Interviewer: What is the target, and which part of it does the binder use?

Designer: It's a PqqD family protein from an unclassified Sphingobacterium, and the sequence may be just one domain of it. The best-known member of the family, PqqD, binds the precursor peptide of the cofactor PQQ. The site combines strands with the loops beside them, so it offers greasy side chains, charged ones and exposed backbone. Everything we discuss, structures and binding outcomes alike, is computed, not measured.

Interviewer: Here are the two starting sequences.
Target: MKIRSELTLRKIGDDYLIVEPDQGMVDFSRVFSLNHTAAYLFTQLQGKEFEMESAQMLLKERYGITEDVADRDSKTIIGLFRKENLLYP
Starting binder: MSREEKRKEKFKRLFKLFLFLKKIYERMKKKSGKKNESADKFVEKMDEEANDLMVIFLEKFEEGEEEAMEIIKKQFQQLLERFFDFLEENN

Predicted starting complex, target first:
Amino acid sequence: MKIRSELTLRKIGDDYLIVEPDQGMVDFSRVFSLNHTAAYLFTQLQGKEFEMESAQMLLKERYGITEDVADRDSKTIIGLFRKENLLYP
Amino acid sequence: MSREEKRKEKFKRLFKLFLFLKKIYERMKKKSGKKNESADKFVEKMDEEANDLMVIFLEKFEEGEEEAMEIIKKQFQQLLERFFDFLEENN
């Protein structure tokens, strides 16, 4: 799996927004909001080929959560990335 | 949905994002507890520009001026870019 390299994450206050480029500008009509945990995974995984285990390990290390919680949360977040077309096909 | 209606709907999404950025600014103000008159004036100017572009867009929509609508859409996106940059600087 790989996150689309052209997407940018913008942090504004406590909000995280994924923006997509359009002809040298940002296409703000296609903005998607991420929570803090999803934004963390996005920043760590973008630019890399990764497997689900990589996302799970990142959550465990960052938040000190159990393996079951990390597995569930990573699957939810990566599923969200797929649903919103943030990953390459 | 017609091509014109899709174009209008896309602009509505841009304007909704603008309103969302204003809400973010208000949350940032509450959290900081500080008054910043120059920042308030910047956001007020952004609001005036956004509403002006909305009015012009709707006029061109009623006139069927597709090229003009595209130009206004790009101007609105540039306004959003400036607002994003402003909010990130004042984070």
């Amino acid at each position: 799996m790989k996150i689309r390299s052209e997407l940018t994450l913008r942090k504004i206050g406590d909000d995280y927004l994924i923006v997509e480029p359009d002809q040298g500008m940002v296409d703000f009509s296609r903005v998607f909001s991420l929570n803090h945990t999803a934004a963390y995974l996005f920043t760590q995984l973008q630019g890399k080929e990764f497997e689900m285990e990589s996302a799970q390990m990142l959550l465990k290390e960052r938040y000190g959560i159990t393996e079951d919680v990390a597995d569930r949360d990573s699957k939810t977040i990566i599923g969200l990335f797929r649903k919103e077309n943030l990953l390459y096909p | 949905m017609s091509r014109e209606e899709k174009r209008k709907e896309k602009f509505k999404r841009l304007f909704k994002l603008f309103l969302f950025l204003k809400k973010i600014y208000e949350r940032m103000k509450k959290k900081s507890g500080k008054k910043n008159e120059s920042a308030d004036k910047f956001v007020e100017k952004m609001d005036e520009e956004a509403n002006d572009l909305m009015v012009i867009f709707l006029e061109k929509f009623e006139e069927g001026e597709e090229e003009a609508m595209e130009i206004i859409k790009k101007q609105f996106q540039q306004l959003l870019e400036r607002f994003f940059d402003f909010l990130e600087e004042n984070n």

Designer: On the target, Arg10, Lys11, Ile12, Asp15, Leu17, Val19 and Ser33 lie in strands, while Gly13, Asp14, Met25 to Ser29 and Val31 lie in loops. The binder is a 91-residue helical minibinder that faces them with helix 1, helix 3 and its final residue, Asn91. In the starting model, Phe20 and Phe84 cover the greasy strand residues, and Arg27 and Lys31 pair with Asp15 and Asp14. That design is our first reference.

Interviewer: Round one pairs the mutations Leu21 to Arg and Glu81 to Asn. Is that variant worth pursuing for binding?

Designer: In the reference, the binder's Leu21, on helix 1, only grazes target Ile12 and Leu17, and Glu81, on helix 3, lies against Phe28. No, it's predicted to bind worse, so the reference stays. The model finds no placement it trusts, so there are no new contacts to read. A charged arginine beside two greasy residues is a plausible problem, but the round can't separate the two mutations.

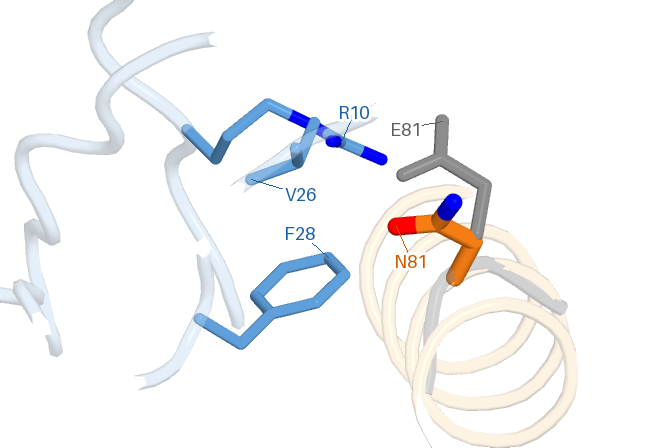
Glu81 to Asn, laid onto the earlier design's pose, with target residues Arg10, Val26 and Phe28; old side chain gray, new one orange, target blue. Only one of the repeated predictions is pictured each time, with dashes for its possible hydrogen bonds; only those that persist from model to model count as bonds in the text.

Interviewer: How's binding affected by Leu21 to Lys together with Gln77 to Val?

Designer: Leu21 has the same light touch on Ile12 and Leu17. Gln77, on helix 3, brushes the target's loop from Met25 to Phe28. The predicted effect is negative, and the reference stands. Again no pose is reliable enough to show what the new residues do. Lysine, like arginine, puts a charge next to greasy neighbors, which may contribute.

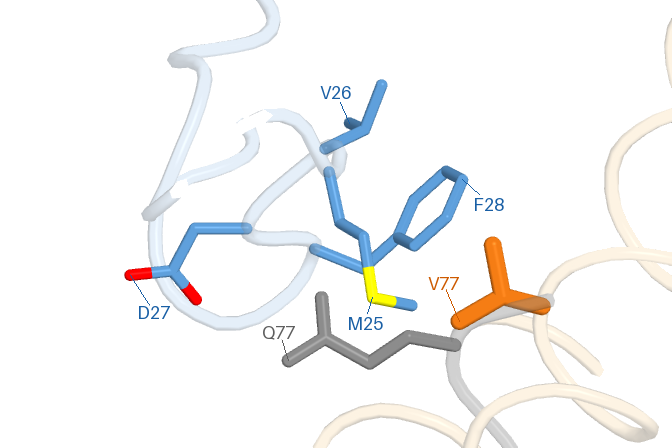
Gln77 to Val beside target residues Met25, Val26, Asp27 and Phe28.

Interviewer: Leu21 to Asn with Gln77 to Glu: keep or toss, binding-wise?

Designer: The starting contacts are the ones we've just covered: Leu21 near Ile12 and Leu17, Gln77 near the Met25 to Phe28 loop. Toss; binding is expected to worsen. The reference doesn't change, and the variant has no dependable pose. Asparagine is uncharged but still polar, so a poor match to the greasy pair could apply here too, though Glu77 may share the blame.

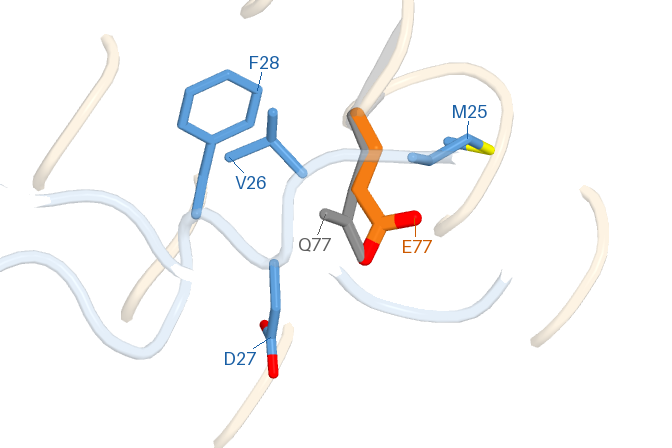
Gln77 to Glu, laid onto the earlier design's pose, near target residues Met25, Val26, Asp27 and Phe28.

Interviewer: Next come Met28 to Gln and Leu87 to Phe. Is this variant worth pursuing?

Designer: Met28, on helix 1, sits against the target's Gly13, and Leu87, on helix 3, against Ile12. No, the prediction is weaker binding, and we keep the reference. The model can't place this variant with confidence either. Perhaps the bulkier phenylalanine doesn't fit where leucine did, but without a pose that's only a guess.

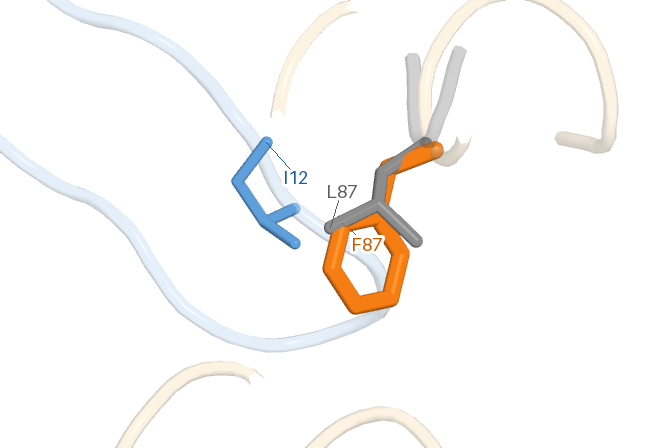
Leu87 to Phe next to target residue Ile12.

Interviewer: How's binding affected by Leu79 to Ile plus Glu88 to Tyr?

Designer: Both are on helix 3. Leu79 has no steady contact with the target, while Glu88 forms a salt bridge with Arg10. The predicted effect is positive, so this variant becomes the reference. Tyr88 now lies against both Arg10 and Ile12. Phe20 also reaches Ser33 and Met28 reaches Ile12, though Asp85 loses its salt bridge with Arg10. A likely reason is that tyrosine's aromatic ring suits a greasy neighbor as well as a charged one, where glutamate served only the charge.

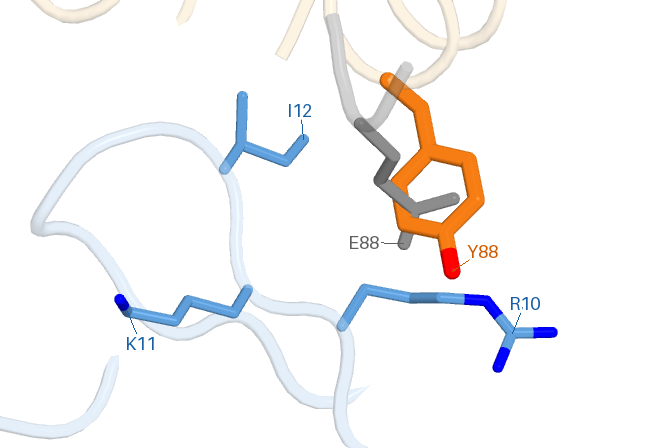
Glu88 to Tyr with target residues Arg10, Lys11 and Ile12.

Interviewer: Leu14 to Gln and Val55 to Glu: keep or toss?

Designer: Leu14, on helix 1, rests on the target's Phe28 and Ser29. Val55, on helix 2, has no steady contact with the target. Toss; the model expects worse binding, and the reference holds. Gln14 merely skims Phe28 and Ser29, and Met28 loses Ile12. Swapping a greasy side chain for a polar one probably weakens the hold on Phe28, but Val55 to Glu could also matter in a way the contacts don't reveal.

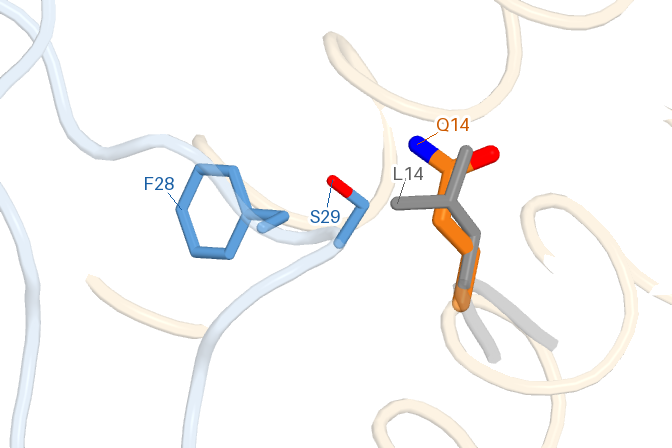
Leu14 to Gln near target residues Phe28 and Ser29.

Interviewer: Now Leu17 to Thr with Glu81 to Gly. Worth pursuing for binding?

Designer: Leu17, in the middle of helix 1, packs against the target's Phe28 and Val31, and Glu81 lies on Phe28. Yes, it's predicted to bind far better, and it becomes the reference. Thr17 keeps both neighbors and adds a side-chain hydrogen bond to the backbone of Phe28. Gly81 makes only slight contact with Phe28. Elsewhere, Arg13 settles on Ser29, Ile24 on Leu17 and Gln77 on Phe28, while Phe84 lets go of Leu17. My inference is that threonine helps by being part greasy, part polar, but the glycine came along with it.

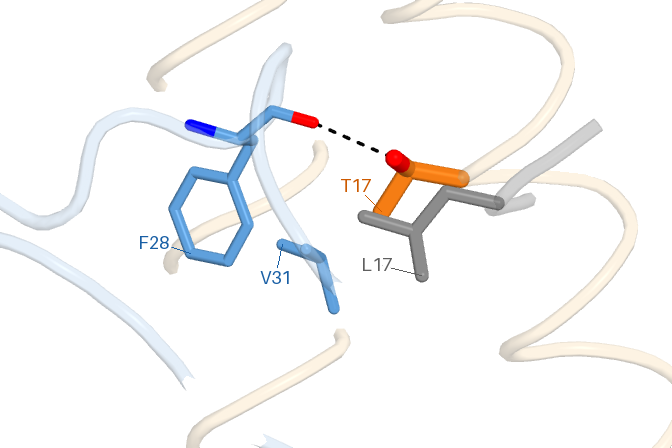
Leu17 to Thr with target residues Phe28 and Val31.

Interviewer: How's binding affected by Arg13 to His and Arg27 to Asn?

Designer: Both are on helix 1. Arg13 packs on Ser29 and hydrogen-bonds to its backbone, and Arg27 forms a salt bridge with Asp15. Strongly negatively, according to the prediction, so the reference stays. His13 keeps both kinds of contact with Ser29, whereas Asn27 barely reaches Asp15. The lost charge pair is the clearest candidate, since asparagine carries no positive charge.

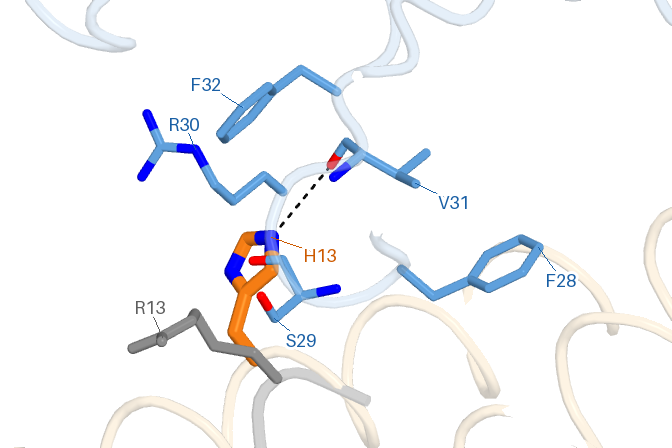
Arg13 to His with target residues Phe28, Ser29, Arg30, Val31 and Phe32.

Interviewer: Gln77 to Glu and Leu80 to Met: keep or toss?

Designer: Gln77 now packs on Phe28 and hydrogen-bonds to its backbone, and Leu80, also on helix 3, packs on Phe28 as well. Either; predicted binding is about the same, so the reference isn't replaced. Met80 holds on to Phe28, but Glu77 loses its contacts there and ends up near Asp22, another negative charge. That looks like a loss, and the contacts don't explain why the prediction hardly moves.

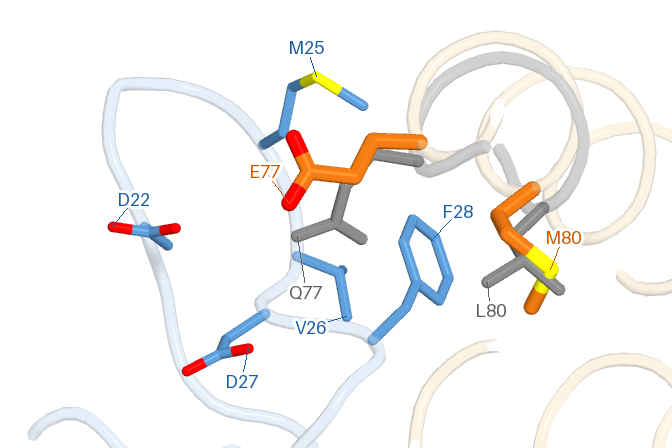
Gln77 to Glu and Leu80 to Met near target residues Asp22, Met25, Val26, Asp27 and Phe28.

Interviewer: Leu80 to Ile with Asn91 to Trp. Is it worth pursuing?

Designer: Leu80 sits on Phe28. Asn91, at the chain's end, hydrogen-bonds to the backbone of Lys11 and Gly13 and packs on Ile12. No, it's predicted to bind worse, and the reference remains. Ile80 still covers Phe28, but Trp91 just touches Gly13. Gln77 also loses its packing on Phe28, and Leu87 its packing on Ile12. Tryptophan is large and mostly greasy, so it's probably a poor stand-in for a small residue that hydrogen-bonds to backbone.

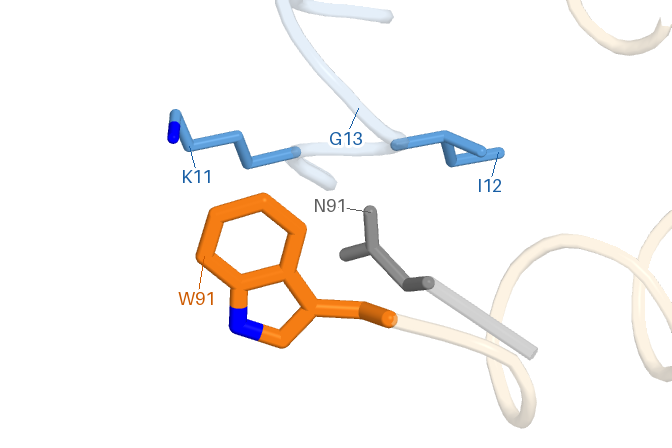
Asn91 to Trp with target residues Lys11, Ile12 and Gly13.

Interviewer: How's binding affected by Thr17 to Asp plus Leu80 to Glu?

Designer: Thr17 packs on Phe28 and Val31 with its hydrogen bond to Phe28's backbone, and Leu80 packs on Phe28. The model predicts a large negative effect, so we stay with the reference. It no longer gives a trustworthy pose. Two negative charges introduced around greasy Phe28 are a reasonable explanation, but their shares can't be told apart.

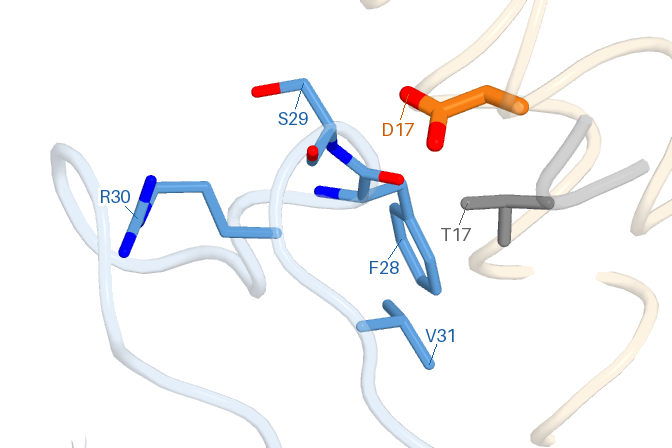
Thr17 to Asp, laid onto the earlier design's pose, near target residues Phe28, Ser29, Arg30 and Val31.

Interviewer: Lys31 to Arg and Asn91 to Val: keep or toss, binding-wise?

Designer: Lys31, on helix 1, pairs with the target's Asp14 and packs on it. Asn91 has the same backbone hydrogen bonds and Ile12 contact as before. Toss; binding is predicted to worsen, and the reference is unchanged. Arg31 keeps the salt bridge. Val91 keeps Ile12 but has no hydrogen bonds to Lys11 or Gly13, and Ile24 and Leu87 lose contacts with Leu17 and Ile12. Valine's side chain can't hydrogen-bond, which probably costs something here.

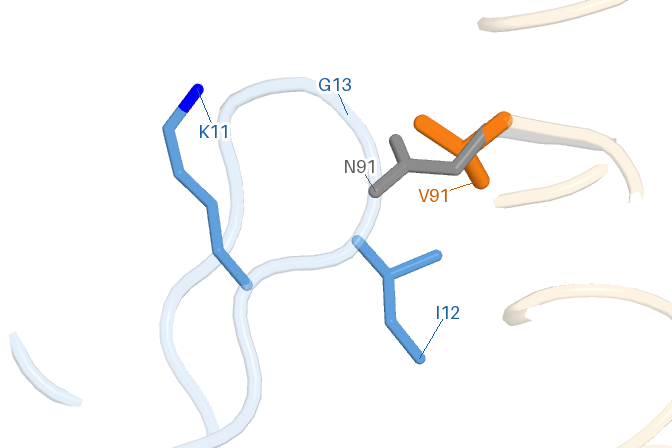
Asn91 to Val with target residues Lys11, Ile12 and Gly13.

Interviewer: What about Thr17 to Gly with Arg27 to Lys? Worth pursuing?

Designer: Thr17 has its hydrogen bond and packing at Phe28 and Val31, and Arg27 its salt bridge with Asp15. No, it's predicted to be far worse, so the reference stays put. No confident placement comes out. Glycine has no side chain to pack or hydrogen-bond with, which may be the larger loss, since lysine at least keeps the positive charge.

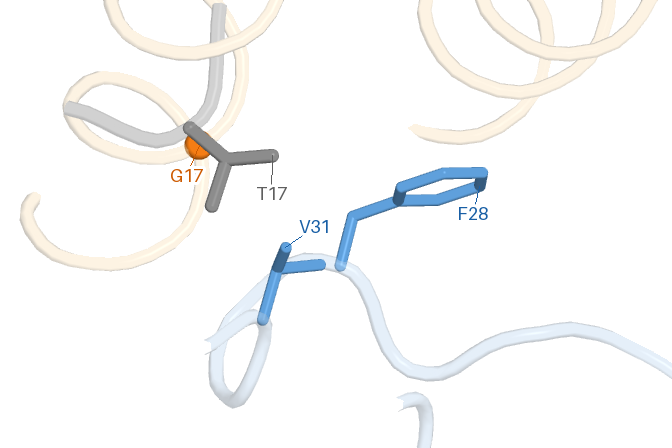
Thr17 to Gly with target residues Phe28 and Val31.

Interviewer: How's binding affected by Thr17 to Leu and Phe84 to Leu?

Designer: Thr17's contacts are as before. Phe84, on helix 3, spans Arg10, Ile12, Val19 and Phe28. Very negatively, by the prediction, and the reference survives. Leu17 still packs on Phe28 and Val31 but has no hydrogen bond. Leu84 keeps only Ile12 and Phe28. Asp85 regains a salt bridge with Arg10, while Arg13 loses its hydrogen bond to Ser29 and Tyr88 its contact with Ile12. Leucine is smaller than phenylalanine and can't hydrogen-bond like threonine, so both changes plausibly hurt.

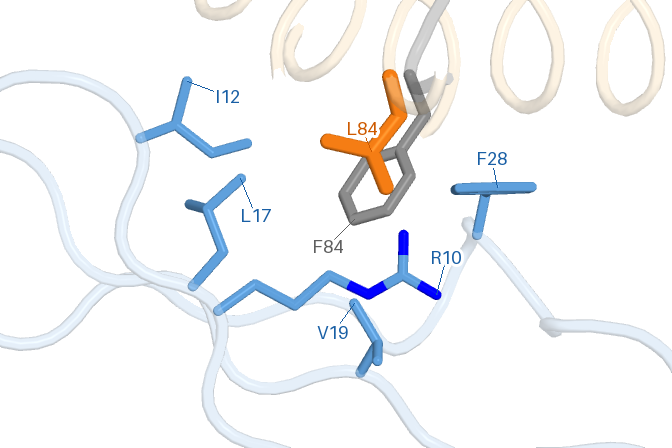
Phe84 to Leu with target residues Arg10, Ile12, Leu17, Val19 and Phe28.

Interviewer: Leu14 to Gln again, this time with Phe20 to Leu: keep or toss?

Designer: Leu14 packs on Phe28 and Ser29, and Phe20, also on helix 1, on Leu17 and Ser33. Keep; binding is predicted to improve, and this variant is the new reference. Gln14 now packs on Ser29 alone, Leu20 holds both of its old neighbors, and Gln77 gains a hydrogen bond to the backbone of Val26. A polar glutamine may suit Ser29, but the same mutation sat in a losing round earlier, with a different partner and with leucine still at 17. Its value seems to depend on context.

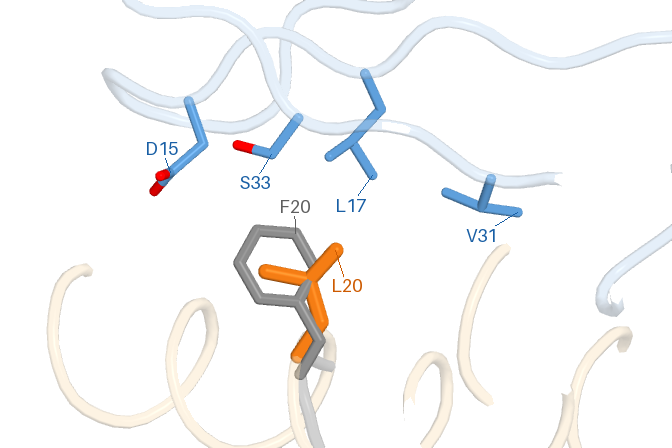
Phe20 to Leu with target residues Asp15, Leu17, Val31 and Ser33.

Interviewer: Is the variant with Gln78 to Met and Leu80 to Phe worth pursuing?

Designer: Both are on helix 3, where Gln78 packs on Met25 and Leu80 on Phe28. No, the prediction is much worse binding, and the reference stays. Met78 has no steady contact, Phe80 still covers Phe28, and Tyr88 loses Ile12. The extra bulk of phenylalanine may disturb its surroundings, but the contacts alone don't account for so large a drop.

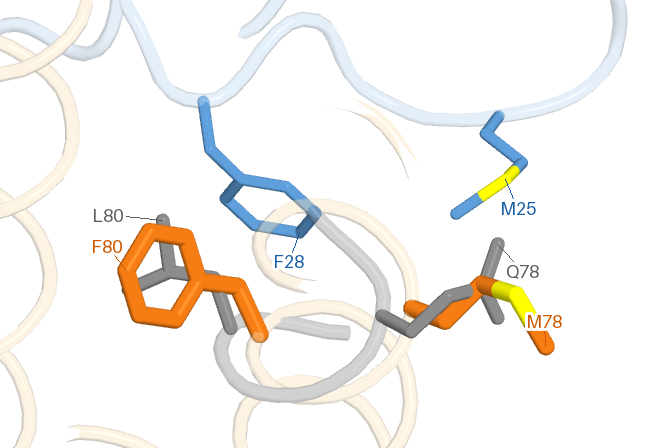
Leu80 to Phe and Gln78 to Met near target residues Met25 and Phe28.

Interviewer: How's binding affected by Arg27 to Lys together with Met28 to Ile?

Designer: Arg27 holds Asp15 through a salt bridge, and Met28 packs on Ile12. It isn't, really; the prediction is about level, so the reference isn't replaced. Lys27 keeps the salt bridge, as its positive charge would suggest. Ile28 moves to Gly13, and Asn91 swaps its packing on Ile12 for a backbone-to-backbone hydrogen bond with Gly13. Lys31 no longer packs on Asp14. These small trades may roughly cancel.

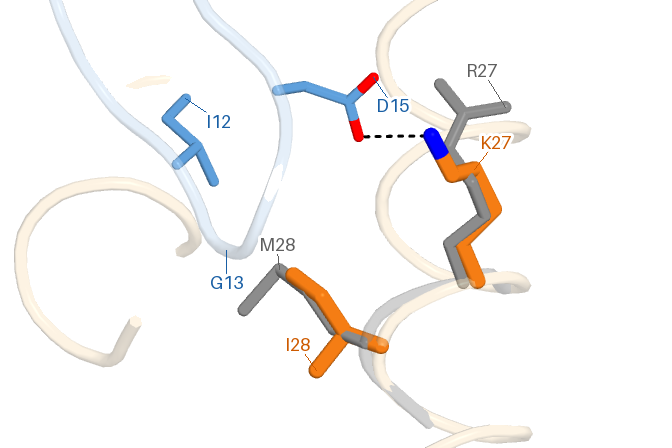
Met28 to Ile and Arg27 to Lys with target residues Ile12, Gly13 and Asp15.

Interviewer: So which design comes out on top?

Designer: The one carrying Gln14 and Leu20, along with the earlier Thr17, Ile79, Gly81 and Tyr88. It's predicted to bind far better than the starting design, with a confident interface, though whether it really binds is unknown.
Final binder: MSREEKRKEKFKRQFKTFLLLKKIYERMKKKSGKKNESADKFVEKMDEEANDLMVIFLEKFEEGEEEAMEIIKKQFQQILGRFFDFLYENN

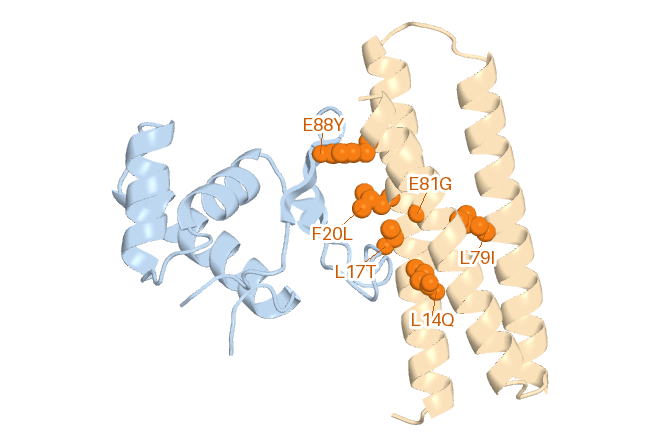
The whole final complex, target pale blue and binder pale orange, with the side chains that differ from the start as orange spheres.

Interviewer: What does this target want from a binder?

Designer: The predictions favor a greasy core with polar contacts around it. At 84, a phenylalanine spans Arg10, Ile12, Val19 and Phe28; leucine there covered less, in a round that lost badly. Leu80 and Leu87 add greasy cover over Phe28 and Ile12. Methionine at 80 looked tolerable, but rounds with isoleucine, phenylalanine or glutamate there all fell behind. Position 20 accepts leucine, and 88 favors tyrosine, which serves Arg10 and Ile12 together.

Interviewer: And the polar contacts?

Designer: Position 17 favors a small side chain that can both pack and hydrogen-bond: threonine arrived with a large gain, while rounds replacing it with aspartate, glycine or leucine were all far worse. Asn91 looks valuable for reaching the backbone of Lys11 and Gly13, since tryptophan and valine both came with losses. Near Asp15 and Asp14, keep positive charges at 27 and 31. Lysine seems as good as arginine at 27, whereas the round with asparagine there dropped sharply. At 13, arginine binds the backbone of Ser29.

Interviewer: What should a designer avoid?

Designer: Avoid charge beside Phe28, and be wary of polar residues at 21, where arginine, lysine and asparagine all sat in losing rounds. Treat glutamine at 14 as dependent on its surroundings. And since every round changed two residues at once, hold each of these lessons as a lead to test singly, not as a settled rule.